# Changing a minibinder against a Streptomyces oxidase family protein

The target is a pyridoxamine 5'-phosphate oxidase family protein from Streptomyces.

Target sequence: MSTPPASLRMVEVSGAEALWLLEGSSLGRLVYTQRDLTVVRPGRHTWEFGRLVVRTPAPAAAVPATVTYHVDEIRVVGGTGWTVTVSGPVDVITDPDEAAHYQRTLAGWTHGPHDTLLRLHPKTVSGFRLARAEA

Starting binder, 75 residues: GLRPVTDPEEERIALSIAAIIDALLRAQGKKAKPMEILYIDPDDGSETLYTVYAYFDDDDDDDEGDATFEAYRND

Modelled complex:
Amino acid sequence: MSTPPASLRMVEVSGAEALWLLEGSSLGRLVYTQRDLTVVRPGRHTWEFGRLVVRTPAPAAAVPATVTYHVDEIRVVGGTGWTVTVSGPVDVITDPDEAAHYQRTLAGWTHGPHDTLLRLHPKTVSGFRLARAEA
Amino acid sequence: GLRPVTDPEEERIALSIAAIIDALLRAQGKKAKPMEILYIDPDDGSETLYTVYAYFDDDDDDDEGDATFEAYRND
Repeated sequence: MSTPPASLRMVEVSGAEALWLLEGSSLGRLVYTQRDLTVVRPGRHTWEFGRLVVRTPAPAAAVPATVTYHVDEIRVVGGTGWTVTVSGPVDVITDPDEAAHYQRTLAGWTHGPHDTLLRLHPKTVSGFRLARAEA
Repeated sequence: GLRPVTDPEEERIALSIAAIIDALLRAQGKKAKPMEILYIDPDDGSETLYTVYAYFDDDDDDDEGDATFEAYRND
């Protein structure tokens, strides 16, 4: 086995700092369980009015009532960066005017027939700053 | 079969997945176990199945924690 183990030292940040890190980014990952498999799909997001809006190629029917959204910025060299995880109940945005608004402001994907807009209501927010464990 | 992750871009993905797994497992009690992750590539929608092993240092007095992750791609 030639792959070295990835070791992470994680230092928790406040929920407010975690949200500011998340707001300063636009690309993340929607995480949920489907048939005992953890599925990680891409998402683009924005933070508005205390809610996280996510545009994702995930089929709306596959998205459970509660999801996790994960955002990170990790540099492989040095192993530094940060992660933010937000979990909570989610609604599908179906109002046509609201959907059109987010479709103008969040980029879509070209690789699937699905274009789902979700509104995630944060119940838990956690964030960490990362460094590689010292040798 | 399982193949080790050796590509630098795939290593970045594996680190992100490891951070996701760490967040999920903190609420469940930290134990070493394999996890299967279906990752959908944001650029082309391709699916990759990873098996990730996580090993946690059990340190009661520290908000910091070390974790070791090994990632394998299932082809």

The target's site includes two strands available for backbone pairing, A6 to M10 and L37 to P42, and a patch around I74 and V76. All structures and binding outcomes here are computed, and none comes from an experiment.

## Candidate 1: P42->L/F69->W

Problem: What do a loop leucine and a strand 4 tryptophan do?

Solution: The pair is predicted to be tolerated without gain, so the parent sequence, the best design so far, stays. Binder L42 reaches target L27 but loses a backbone hydrogen bond to target W109, while W69 keeps the phenylalanine's contacts.

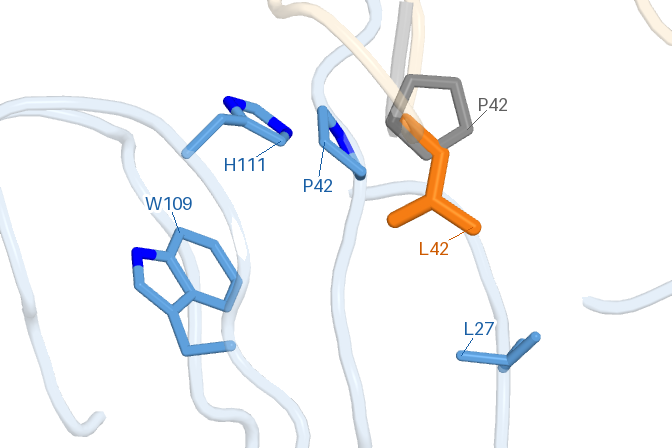
P42->L, with the old side chain gray, the new one orange, and target L27, P42, W109 and H111 blue. In every panel, a dashed line is a polar contact in that particular model; the text follows the consensus of the predictions, so the two can differ.

## Candidate 2: D22->L

Problem: How does leucine compare with aspartate in helix 1?

Solution: Computed binding goes up, and the change is kept. Leucine only grazes target M10, which aspartate rested against, but binder F56 now meets that methionine. Removing a charge beside a nonpolar surface probably helps.

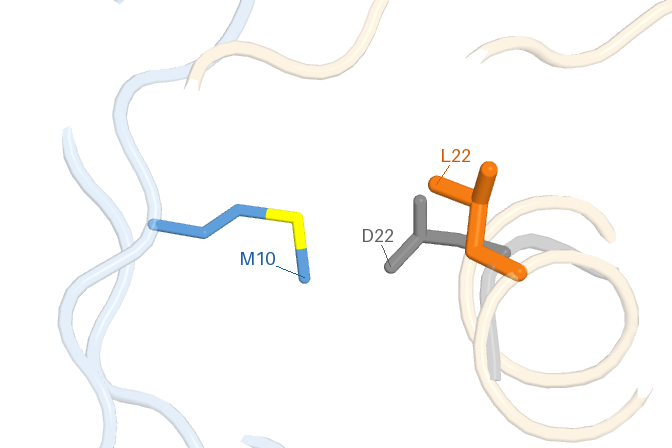
D22->L beside target M10.

## Candidate 3: L38->A/Y39->F

Problem: What follows from trimming these strand 2 side chains?

Solution: The pair is predicted to be severely damaging and is dropped. Backbone pairing persists, but alanine loses leucine's contact with target V39; phenylalanine keeps target V40 and adds R29. Lost hydrophobic packing is a plausible cause, though neither change is tested alone.

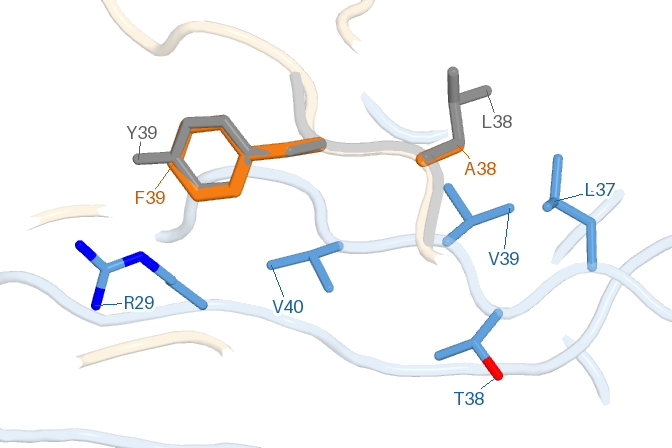
L38->A/Y39->F with target R29 and L37 to V40.

## Candidate 4: R12->K/L15->N

Problem: How do lysine and asparagine fare in helix 1?

Solution: They are predicted to diminish binding, so the parent sequence stands. Lysine keeps arginine's contact with target V76 and avoids the like charge of target R29. Asparagine merely brushes target I74 and V76, and losing leucine's packing there may outweigh that relief.

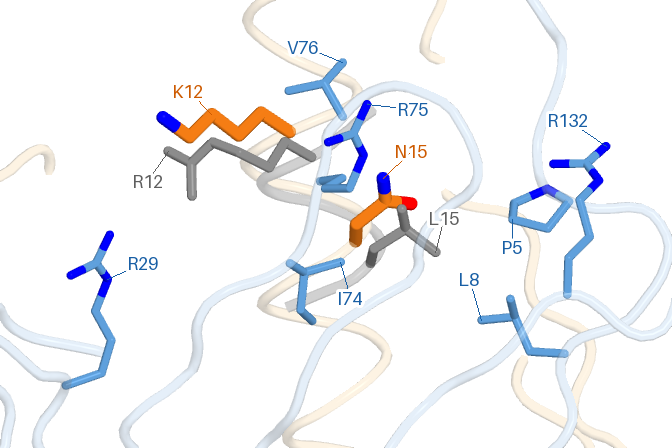
R12->K/L15->N with target residues including R29, I74, R75 and V76.

## Candidate 5: L49->Y/E64->D

Problem: What comes of a ring in strand 3 and a shorter loop acid?

Solution: The pair is predicted to be advantageous and carries forward. Tyrosine lies against target L37, which leucine hardly reached. Aspartate preserves the salt bridge to target R9 and adds a hydrogen bond to the backbone of target E12. Either could contribute.

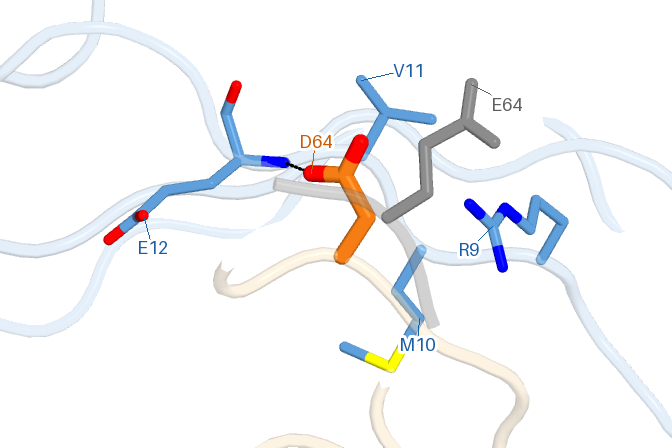
E64->D with target R9, M10, V11 and E12.

## Candidate 6: E11->A/L24->Q

Problem: Which way do these helix 1 changes move the prediction?

Solution: Computed binding goes up, and both join the parent sequence. The old residues packed against target V76 and T68 respectively, and the new ones scarcely touch them, so local contacts do not explain the gain. Elsewhere, binder L22 settles against target M10, and binder A67 against target L8.

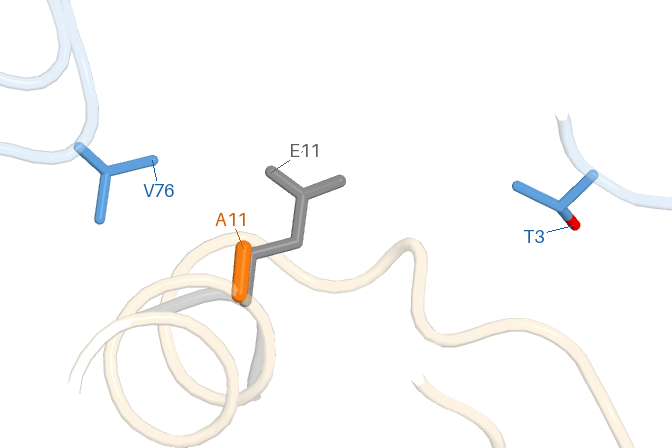
E11->A with target T3 and V76.

## Candidate 7: F56->D

Problem: What happens when an acid replaces a strand 3 ring?

Solution: Computed binding goes down, and F56 stays. Phenylalanine covered target M10, whereas aspartate makes no lasting contact. This again suggests that the methionine prefers nonpolar neighbors.

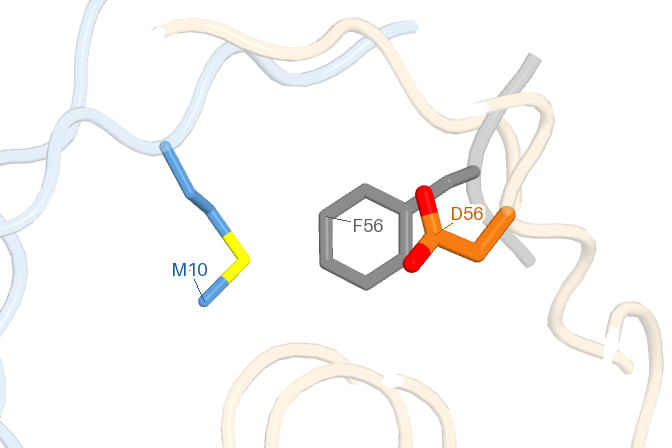
F56->D with target M10.

## Candidate 8: I37->M

Problem: How does methionine compare with isoleucine in strand 2?

Solution: It is predicted to diminish binding sharply and is discarded. Methionine keeps target T38 and adds V40, but binder L38 loses target V39, and binder A67 loses target L8. Isoleucine's branched side chain, well suited to strands, may hold this segment in place.

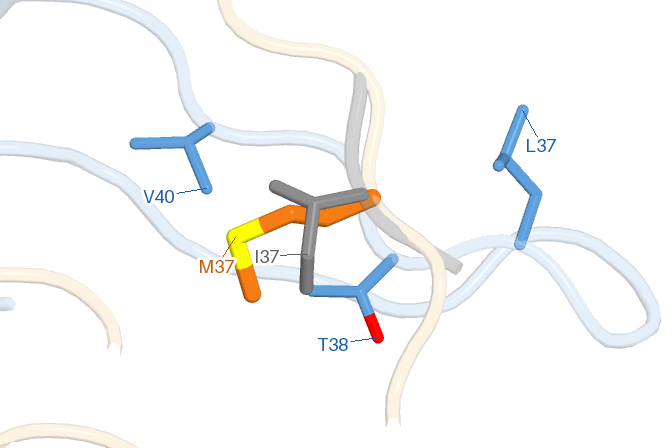
I37->M with target L37, T38 and V40.

## Candidate 9: L15->K/M35->Q

Problem: What do polar replacements in helix 1 and strand 2 bring?

Solution: Together they are predicted to boost binding, and both are adopted. Lysine retains target I74 and trades V76 for G79, its long chain perhaps supplying packing that asparagine could not. Glutamine hydrogen-bonds to target T38, which methionine only skimmed. Their contributions cannot be separated.

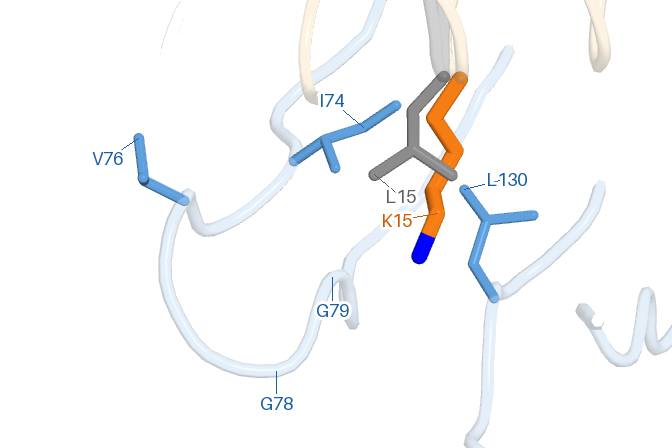
L15->K with target I74, V76, G78, G79 and L130.

## Candidate 10: L22->Y/I40->T

Problem: What is the effect of adding hydroxyl groups in helix 1 and strand 2?

Solution: Computed binding falls steeply, leaving the parent sequence in place. Tyrosine keeps target M10 but exchanges L8 for F128. Threonine retains isoleucine's contacts and hydrogen-bonds to target R41, yet binder L38 loses target V39. Either change could be responsible.

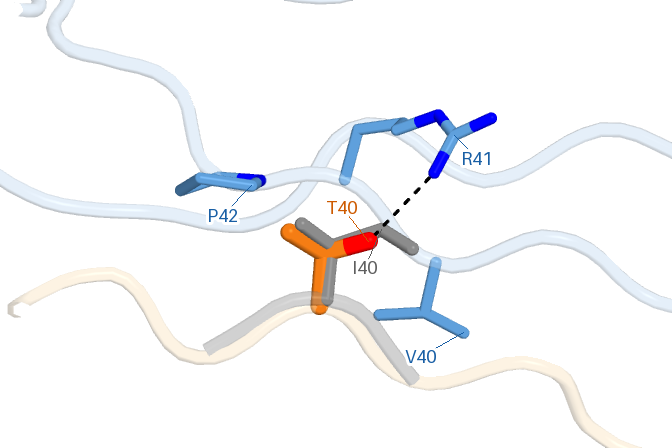
I40->T with target V40, R41 and P42.

## Candidate 11: A23->E/F69->K

Problem: How do new charges in helix 1 and strand 4 fare?

Solution: They are predicted to be highly damaging and are not kept. The binder shifts, and neither new residue holds a contact. Alanine had lightly touched target T85 and F128, while phenylalanine had paired with target A6 and packed against A6 and L8. These uncharged surfaces probably suit charges poorly.

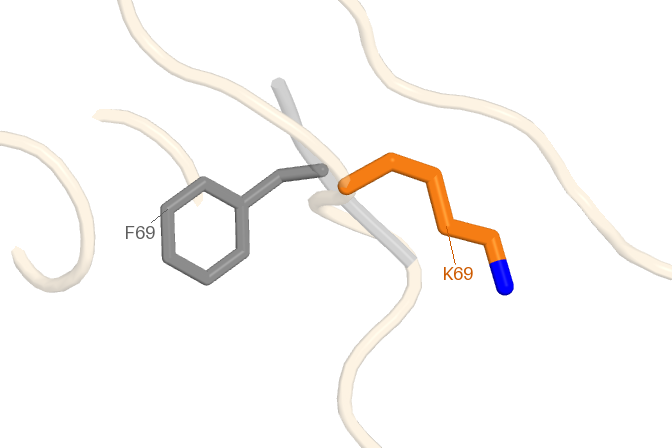
F69->K, with the old binder overlaid on the new pose and no target residue near enough to draw.

## Candidate 12: L22->Y/F69->V

Problem: What if helix 1 gains a ring while strand 4 gives one up?

Solution: A large drop in computed binding rules the pair out. Tyrosine again swaps target L8 for F128. Valine keeps the backbone bond to target A6 but lacks phenylalanine's packing against target A6 and L8. Both changes withdraw from that leucine, which may explain the loss.

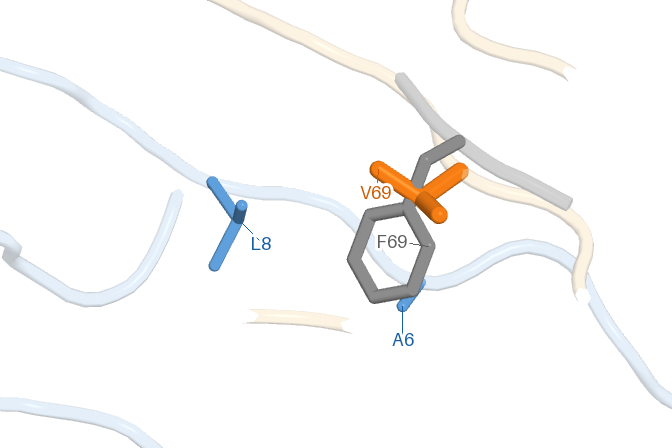
F69->V with target A6 and L8.

## Candidate 13: L22->F/I40->M

Problem: What do these nonpolar exchanges in helix 1 and strand 2 do?

Solution: They are predicted to diminish binding greatly, and neither is retained. Phenylalanine also leaves target L8 for F128. Methionine additionally reaches target P57, while binder L38 loses target V39. A ring at binder position 22 is a recurring suspect, but is never tested alone.

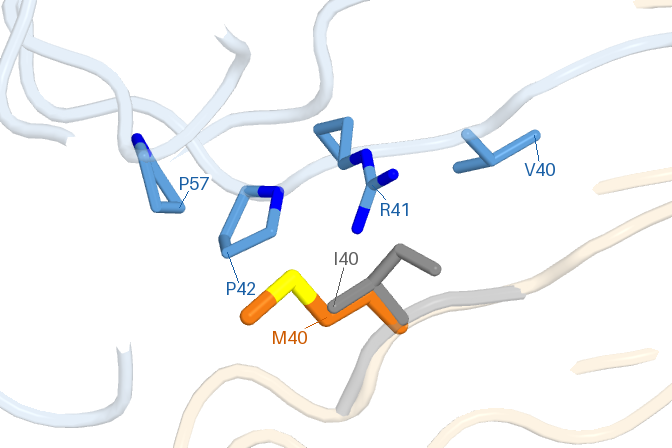
I40->M with target V40, R41, P42 and P57.

## Candidate 14: V5->S/D44->E

Problem: How does the design respond to these loop changes?

Solution: Computed binding goes far down, so the parent sequence remains. Serine loses valine's faint contact with target T3, and either acid just grazes target H111. Packing against target I74 and L8 lessens elsewhere, but the local contacts do not explain so large an effect.

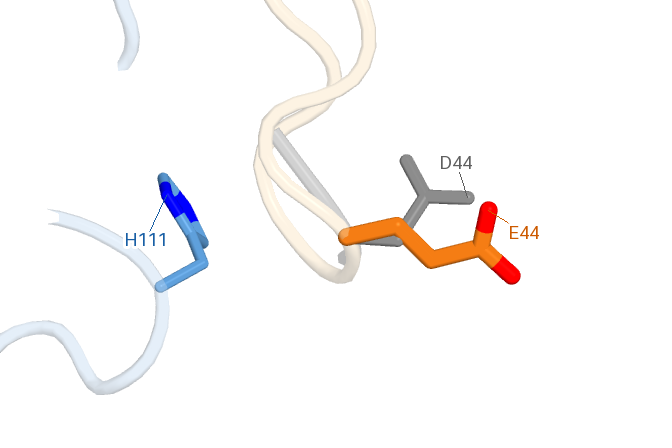
D44->E with target H111.

## Candidate 15: I40->V

Problem: What does a smaller branched residue do in strand 2?

Solution: Computed binding is about level, and I40 stays. Valine keeps the backbone bond to target V40 and the packing against target R41 and P42, so isoleucine's extra carbon seems dispensable.

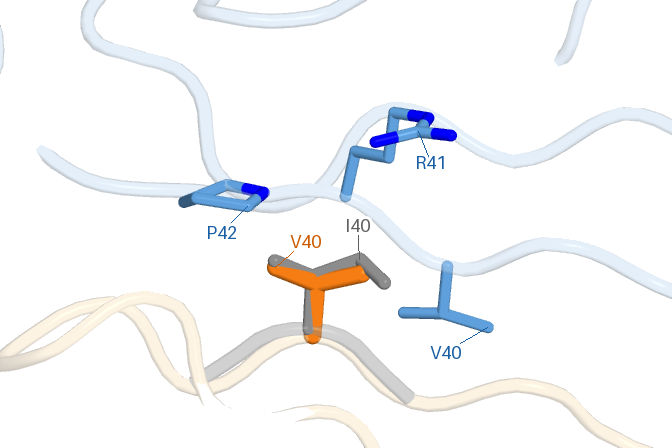
I40->V with target V40, R41 and P42.

## Candidate 16: E36->K/D64->E

Problem: What follows a charge reversal in strand 2 and a longer loop acid?

Solution: The pair is predicted to be tolerated, without displacing the parent sequence. Binder position 36 bonds to target T38 through its backbone with either side chain, and glutamate maintains the salt bridge to target R9. Binder L22 loses target L8, suggesting that this contact alone is not decisive.

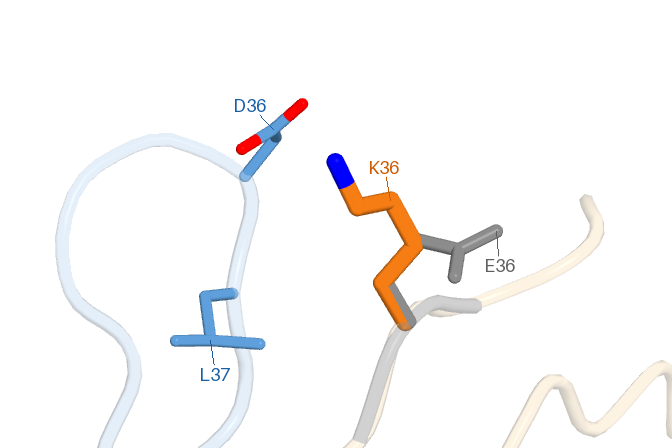
E36->K with target D36 and L37.

## The final design

Candidate 9 is the best overall, carrying E11->A/L15->K/D22->L/L24->Q/M35->Q/L49->Y/E64->D. Its predicted binding is far better than the starting binder's, and its interface is modelled with confidence.

Final sequence: GLRPVTDPEEARIAKSIAAIILAQLRAQGKKAKPQEILYIDPDDGSETYYTVYAYFDDDDDDDDGDATFEAYRND

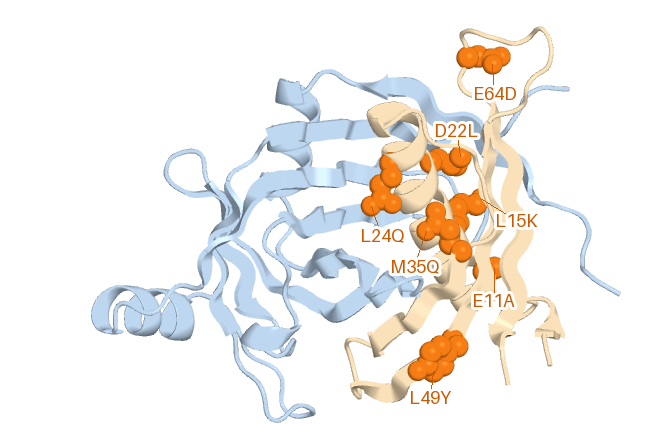
The final complex, with the target pale blue, the binder pale orange, and side chains that differ from the start as orange spheres.

## What this target wants

The predictions favor backbone pairing along both target strands: binder positions 36, 38 and 40 with target T38 and V40, and binder positions 65, 67 and 69 with target M10, L8 and A6. The preferred supporting side chains on the binder are hydrophobic: isoleucine at 37, leucine at 22 and 38, isoleucine or valine at 40, phenylalanine at 56, and an aromatic ring at 69.

Around this core, the favored designs place an acid at binder position 64 beside target R9, tyrosine at 49 against target L37, glutamine at 35 beside target T38, and a long side chain at 15 against target I74. These preferences rest on paired changes.

The clearest things to avoid in the binder are methionine at 37 and aspartate at 22 or 56. Paired changes also caution against rings at 22, small residues at 38 or 69, charges at 23 and 69, and V5->S/D44->E.